The starting design is an 80-residue minibinder, modelled with two of its helices against an acetyltransferase of the GNAT family from Clostridiaceae.

Target sequence: MENIEFKKFSEFQRGIMFELLKDAYSFESRYEKTWITQWKEEDDFFYDNLHIADECGFVTTLNDIPIGFICWDPRSMPEYIEVCHNCIATEYKGNKFGKMQLQEAVKRLVNKNVKKLIVTTDERLVPAQKNYESVGFKFVQKRENGWNEEYAGKLMDYEMYCNKENSNS

Starting binder: MSSFFGFANDSYFRRVRANIHAFFASPPSSEEDLRRMLRYVEDFLRKAAWPRSHGVPYSPFQEETLRLAFELREELRRRL

The predicted pose of the binder on its target:
Amino acid sequence: MENIEFKKFSEFQRGIMFELLKDAYSFESRYEKTWITQWKEEDDFFYDNLHIADECGFVTTLNDIPIGFICWDPRSMPEYIEVCHNCIATEYKGNKFGKMQLQEAVKRLVNKNVKKLIVTTDERLVPAQKNYESVGFKFVQKRENGWNEEYAGKLMDYEMYCNKENSNS
Amino acid sequence: MSSFFGFANDSYFRRVRANIHAFFASPPSSEEDLRRMLRYVEDFLRKAAWPRSHGVPYSPFQEETLRLAFELREELRRRL
């Protein structure tokens, strides 16, 4: 039986974000080479400030095993909230867990009285692009990637306007 | 990526500080570039206020960077 839960960062120990990011990006070692220092600092920031971490993201578990996490930046409310990290551990990719994680985050975020959600990914991360599109994000633009274009391609910006649940109009 | 974690990340603050120093060393002459720098500095200062309001302490290096950003904002407003 699959038991999927979305738990607070405070239920886990320091290092959970760092380890999940390392694992999720292990298919291309240059991601770790580019970002490992930032990932450690980001994990330290959340674990130094668990009230922010618990307000701004969650860890996804399958049968109490952490399999991914997502977080967001609310500082530009009411104009927008930006999805920051959104990853699933390698072993659990390709099983709709990434879409389930994103759907839960979107559900929480559209209820926060914000005009839109935004997210940036890159050309290489095609599964992420498809997941954002599948939950209602619309492509905005490609732009120059000043960090890792050599292996990741251009940056891709998406947005989703948070109208009433009947946003078919 | 997202600037949300910029306050967990000294490289982000070093980049902001370098951009501020570059402005003071060689200010751009075009109004468009000055307005772009003003938006950059105002966005940085607004987003920096949020972690402070949530109890996040800033290091002396980060506090100095914030003071420089404030000074740059005032200078840009004076020019524009």

The binder's first helix sets Phe4 and Phe5 into a largely hydrophobic patch around the target's Phe45, Phe46 and Cys84. Its third helix brings Trp50 and His54 against the target's Ile52, and both helices meet the target's Arg75. Every structure and binding effect here, however plausible, is computed rather than measured. Each step makes one or more swaps in the binder and is compared with the parent sequence, the best design up to that point.

The first step is Trp50Glu, replacing a ring that rests on the target's Ile52, Pro74 and Arg75. Predicted affinity falls sharply, and no reliable bound arrangement emerges. Glutamate might pair with an arginine, but it probably cannot replace the broad nonpolar face of tryptophan. The swap is dropped.

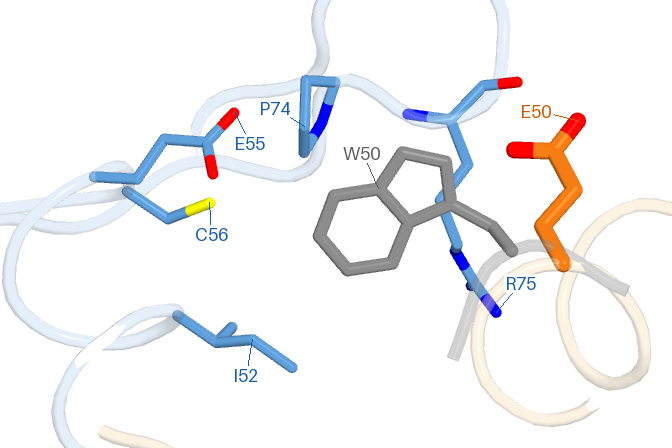
Trp50Glu, overlaid on the earlier pose near the target's Ile52, Pro74 and Arg75, with the old side chain gray, the new one orange and target residues blue. Here and below, any dashes link polar atoms that lie close in one sampled model; the text goes by what most predictions agree on, which may be fewer bonds.

Ser11Lys changes a second-helix residue that only grazes the target's Gln38. With it, binding should persist essentially unchanged. Lysine also just brushes Gln38, apparently adding little, and the parent stays.

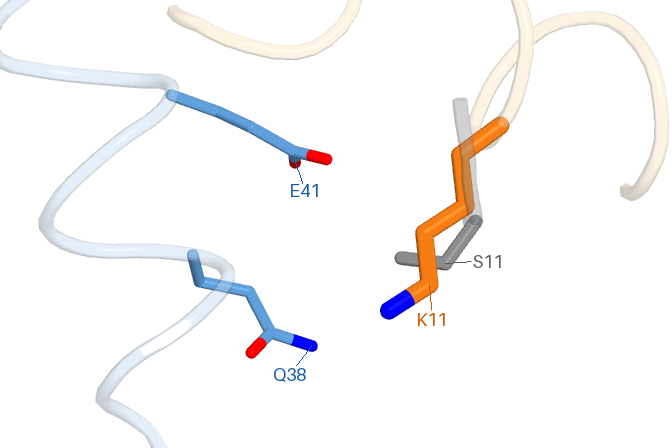
Ser11Lys beside the target's Gln38 and Glu41.

Next comes Phe7Ser + Ala8Ser + Asn9Ser + Arg46Lys. The old residues touch the target's Arg75, Phe45, Glu41 and Ser76, respectively. The set is expected to leave the complex about as stable as before. Ser7 hydrogen-bonds to Arg75, Ser9 does so to Glu41, and Ser8 still meets Phe45, while Lys46 loses the bond to Ser76. Gains and losses may cancel, and none of the swaps is kept.

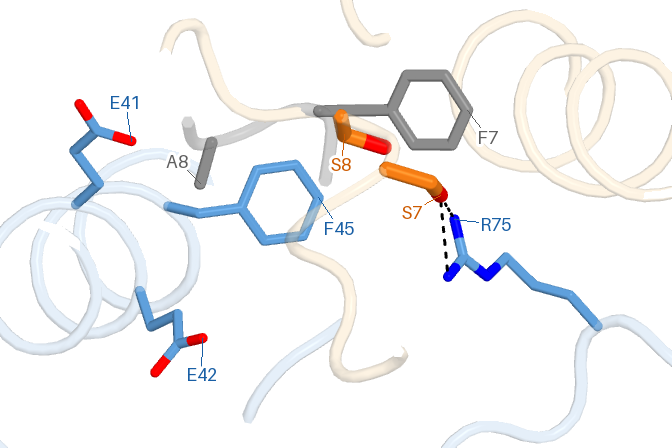
Phe7Ser and Ala8Ser near the target's Glu41, Phe45 and Arg75.

Phe5Met alters a first-helix ring lying among the target's Glu42, Phe45, Phe46, Cys71 and Cys84. Predicted binding improves. Methionine keeps much the same neighbors, so the contacts offer no clear explanation, though a flexible hydrophobic chain may settle in more easily. This becomes the parent sequence.

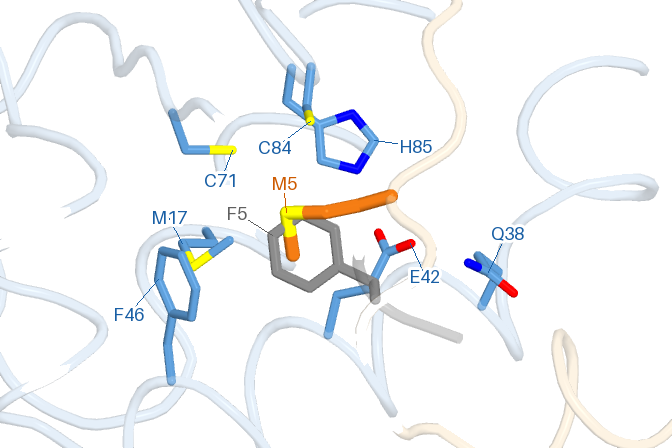
Phe5Met among the target's Glu42, Phe46, Cys71 and Cys84.

Asn9Ser + Pro51Phe pairs a loop residue touching the target's Glu41 with a third-helix proline that has no lasting target contact. Computed affinity rises. Ser9 only skims Glu41, but Phe51 reaches the target's Phe45, Ile52 and Arg75. The binder also shifts, bringing Phe4 onto the target's Phe46, Cys56 and Trp72 and drawing Phe7 off Phe45 and Pro74. The added ring is a plausible cause, although this step cannot separate the swaps. Both carry forward.

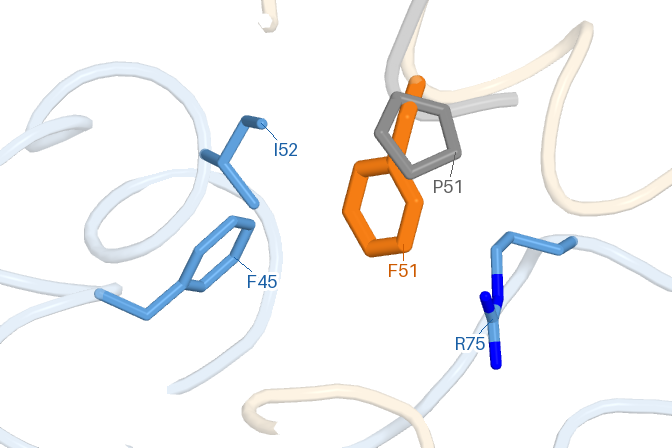
Pro51Phe with the target's Phe45, Ile52 and Arg75.

In Met1Phe + Met5Ala, the first methionine lightly touches the target's Trp35, while the second nestles among its Met17, Glu42, Phe45, Phe46, Cys71 and His85. The complex should weaken. Phe1 finds the target's Trp35, Gln38 and Trp147, but Ala5 reaches only Glu41 and Glu42. Emptying the hydrophobic pocket may cost more than the terminal ring adds. Neither swap is retained.

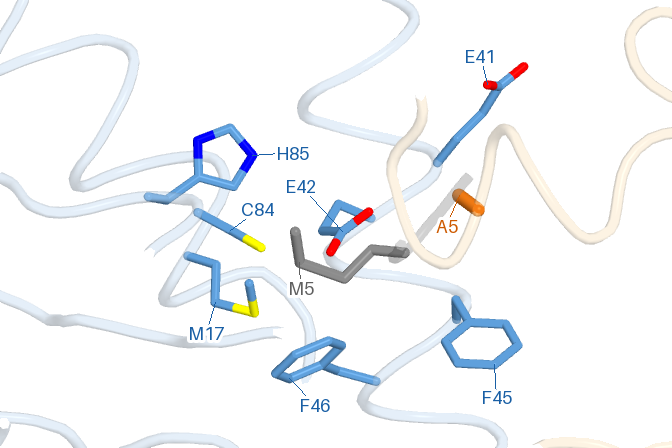
Met5Ala near the target's Met17, Glu42, Phe45 and Phe46.

Phe4Ser removes a first-helix ring surrounded by the target's Phe46, Cys56, Cys84 and the stretch from Trp72 to Arg75. It is expected to leave binding roughly where it was. Ser4 hydrogen-bonds to the target's Glu82, and the binder repositions so that Phe7 meets Phe46 and Ala8 meets Phe45. That rearrangement may make up for the missing ring. The parent keeps Phe4.

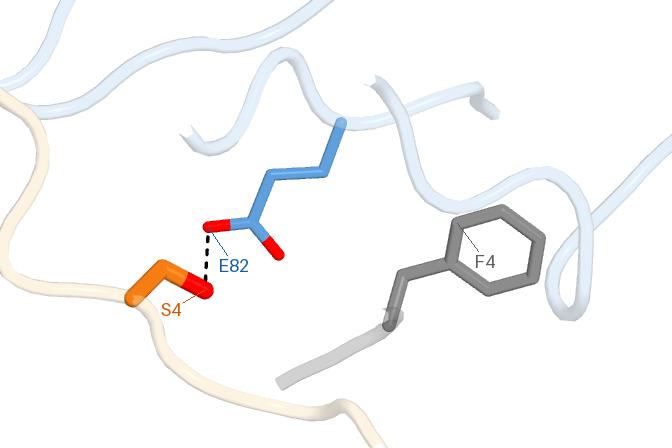
Phe4Ser and the target's Glu82, with the old binder overlaid on the new pose.

The next step is Met5Phe + Phe7Trp + Ser11Arg + Ser53Ala. Met5 occupies its pocket, Phe7 now barely reaches the target's Arg75, and neither serine holds a regular contact. Modelled binding improves. Phe5 keeps the methionine's partners, Trp7 lies against the target's Phe45 and Arg75, and Arg11 rests on its Gln38 while forming a salt bridge with its Glu41. Ala53 stays out of contact, and Ala8 gains Glu41 and Phe45. The larger ring and the charge pair are both reasonable contributors, but no swap can be credited alone. All four enter the parent sequence.

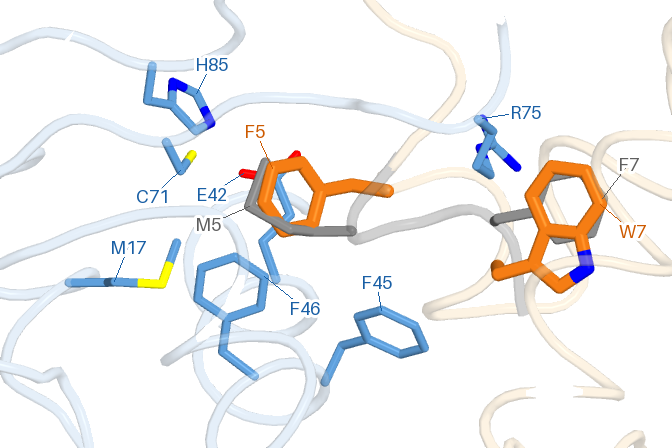
Met5Phe and Phe7Trp with the target's Phe45, Phe46 and Arg75.

Phe4Ser is now applied to this parent, where the ring has the same neighbors as before. Predicted affinity falls steeply. Ser4 again bonds to the target's Glu82 and the binder again moves, but this time Met1 leaves the target's Trp35, Ser3 loses its hydrogen bond to Arg75, and Phe5 leaves Met17. Trp7 picks up Asp73 rather than Phe46, so perhaps this version cannot refill the vacated space. A swap tolerated in one background can be costly in another, and Phe4 stays.

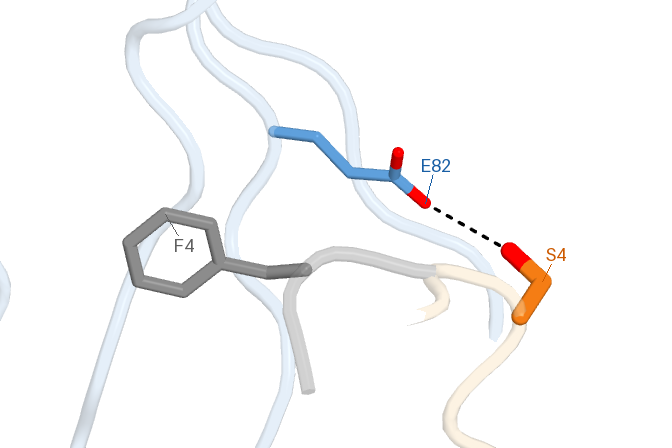
Phe4Ser beside the target's Glu82, with the earlier binder superimposed on the variant's pose.

His54Ile changes a third-helix residue that leans on the target's Ile52 and makes a backbone hydrogen bond to its His51. Binding should weaken greatly. Ile54 still touches Ile52, but the hydrogen bond disappears and the binder's Val56 comes off the target's Phe45. A side chain that branches close to the backbone may disturb the local geometry. The swap is discarded.

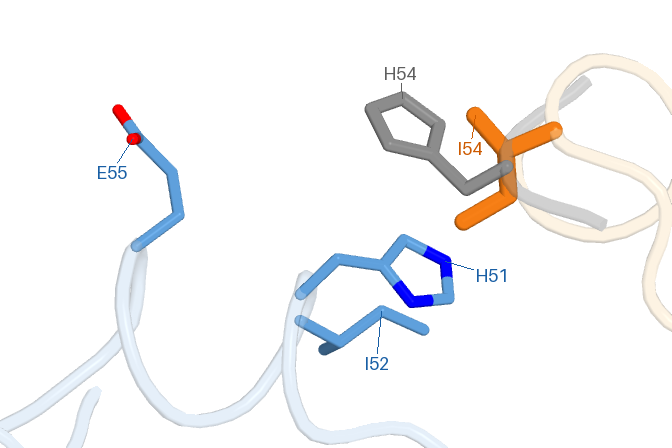
His54Ile near the target's His51, Ile52 and Glu55.

Phe51His replaces the ring that spans the target's Phe45, Ile52 and Arg75. It is expected to weaken the complex substantially. The histidine keeps Phe45 and hydrogen-bonds to Arg75, but loses Ile52, and the binder's first two residues slip off their partners. This site seems to value hydrophobic coverage over an extra polar bond. Phe51 remains.

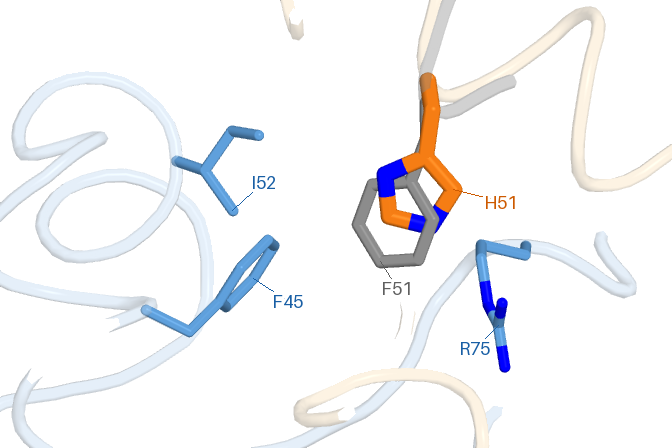
Phe51His with the target's Phe45, Ile52 and Arg75.

Ser9Tyr + His54Val combines a loop serine grazing the target's Glu41 with the histidine beside its His51 and Ile52. Predicted binding suffers badly, with no dependable pose to inspect. Valine branches as isoleucine does and may cause similar trouble, though the bulky tyrosine could also contribute. The pair is set aside.

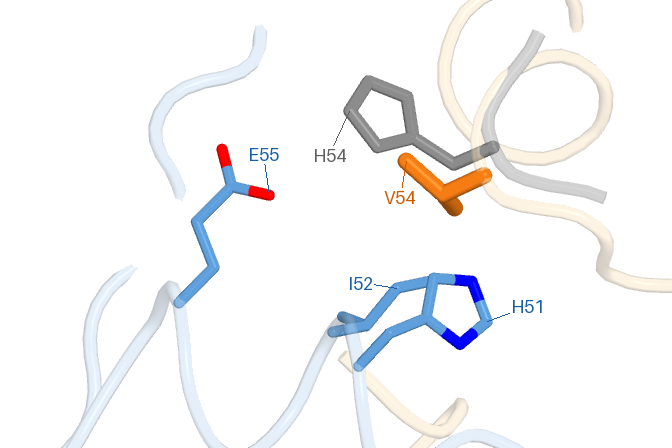
His54Val, overlaid on the earlier pose near the target's His51, Ile52 and Glu55.

Ser9Asp + Arg15Pro changes that same serine and a second-helix arginine that just brushes the target's Trp147. Computed affinity falls. Neither new residue maintains a target contact, and Met1 leaves the target's Trp35 and Trp147. Proline may disrupt the helix, and aspartate may be unwelcome near the acidic Glu41. The parent is unchanged.

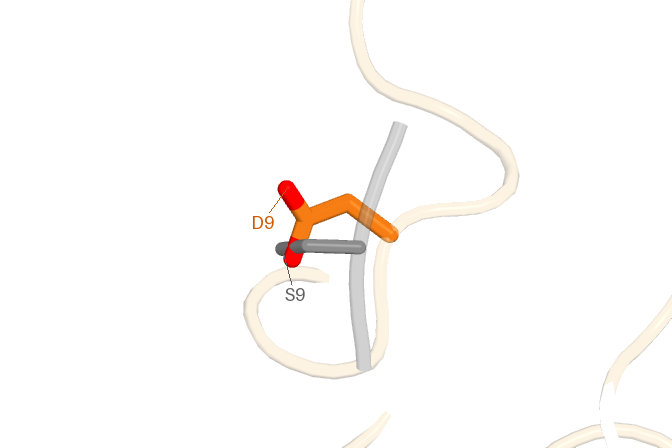
Ser9Asp, with the old binder overlaid on the new pose and no target residue near enough to draw.

Ser9Asp is then tried alone, again replacing the light touch on the target's Glu41. The interaction should weaken sharply. Asp9 puts its negative charge close to that glutamate, while Ala8 loses Glu41 and Trp7 loses the target's Phe45. Repulsion is the likely reason, and the milder loss alongside Arg15Pro may reflect the aspartate sitting farther away there. Ser9 stays.

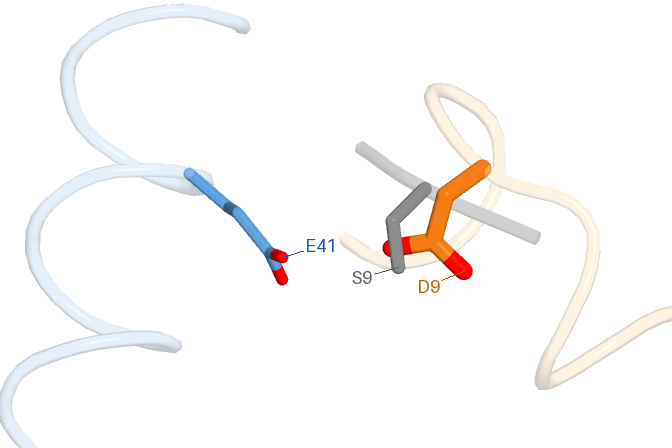
Ser9Asp next to the target's Glu41.

Met1Phe + Val56Ile alters two loop residues, the first lying on the target's Trp35 and Trp147 and the second on its Phe45. The pair is expected to weaken the complex. Phe1 keeps only Trp147, Ile56 moves to the target's Ile52, and Phe4 loses Trp72 and Cys84. Extra bulk at the edges may unsettle the central packing, though either swap could be responsible. Neither is kept.

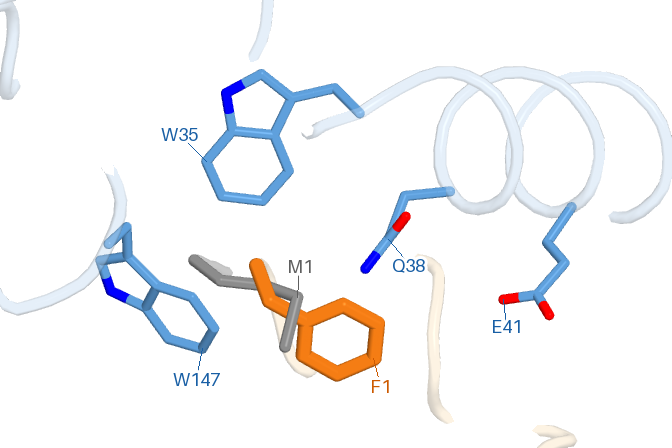
Met1Phe near the target's Trp35 and Trp147, with the old binder overlaid on the new pose.

The best design overall is the parent formed in the eighth step. It differs from the start by Phe7Trp + Asn9Ser + Ser11Arg + Pro51Phe + Ser53Ala, and is predicted to bind far better, with a confidently modelled interface.

Final binder: MSSFFGWASDRYFRRVRANIHAFFASPPSSEEDLRRMLRYVEDFLRKAAWFRAHGVPYSPFQEETLRLAFELREELRRRL

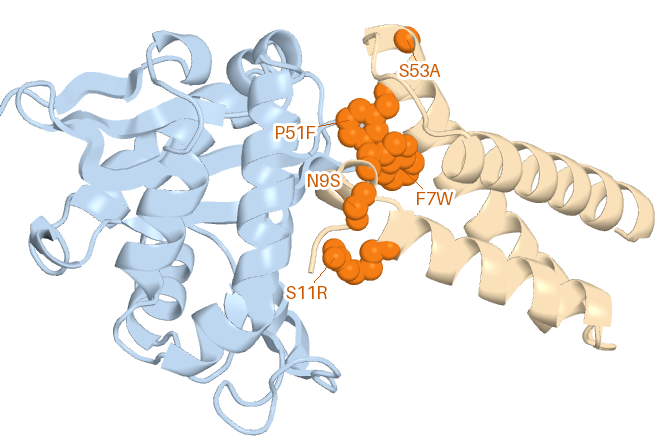
The final complex, with the target pale blue, the binder pale orange and side chains that differ from the start as orange spheres.

Against this target, the predictions favor large hydrophobic side chains from two helices. On the first, they favor phenylalanine at binder position 4 and phenylalanine or methionine at 5, both beside the target's Phe46. On the third, they favor Trp50 and Phe51 over the target's Ile52 and Arg75, with His54 next to its His51. Trp7 across the target's Phe45 and Arg75, and Arg11 paired with its Glu41, also fit the pattern, though their support comes from a combined step. Binder position 9 appears to suit a small, uncharged residue.

The predictions argue against an acid at 9 or 50, histidine at 51, isoleucine at 54 and, once the surrounding interface is filled out, serine at 4. Alanine at 5, phenylalanine at 1, tyrosine at 9, proline at 15, valine at 54 and isoleucine at 56 appear only in losing combinations, so they warrant caution on weaker evidence.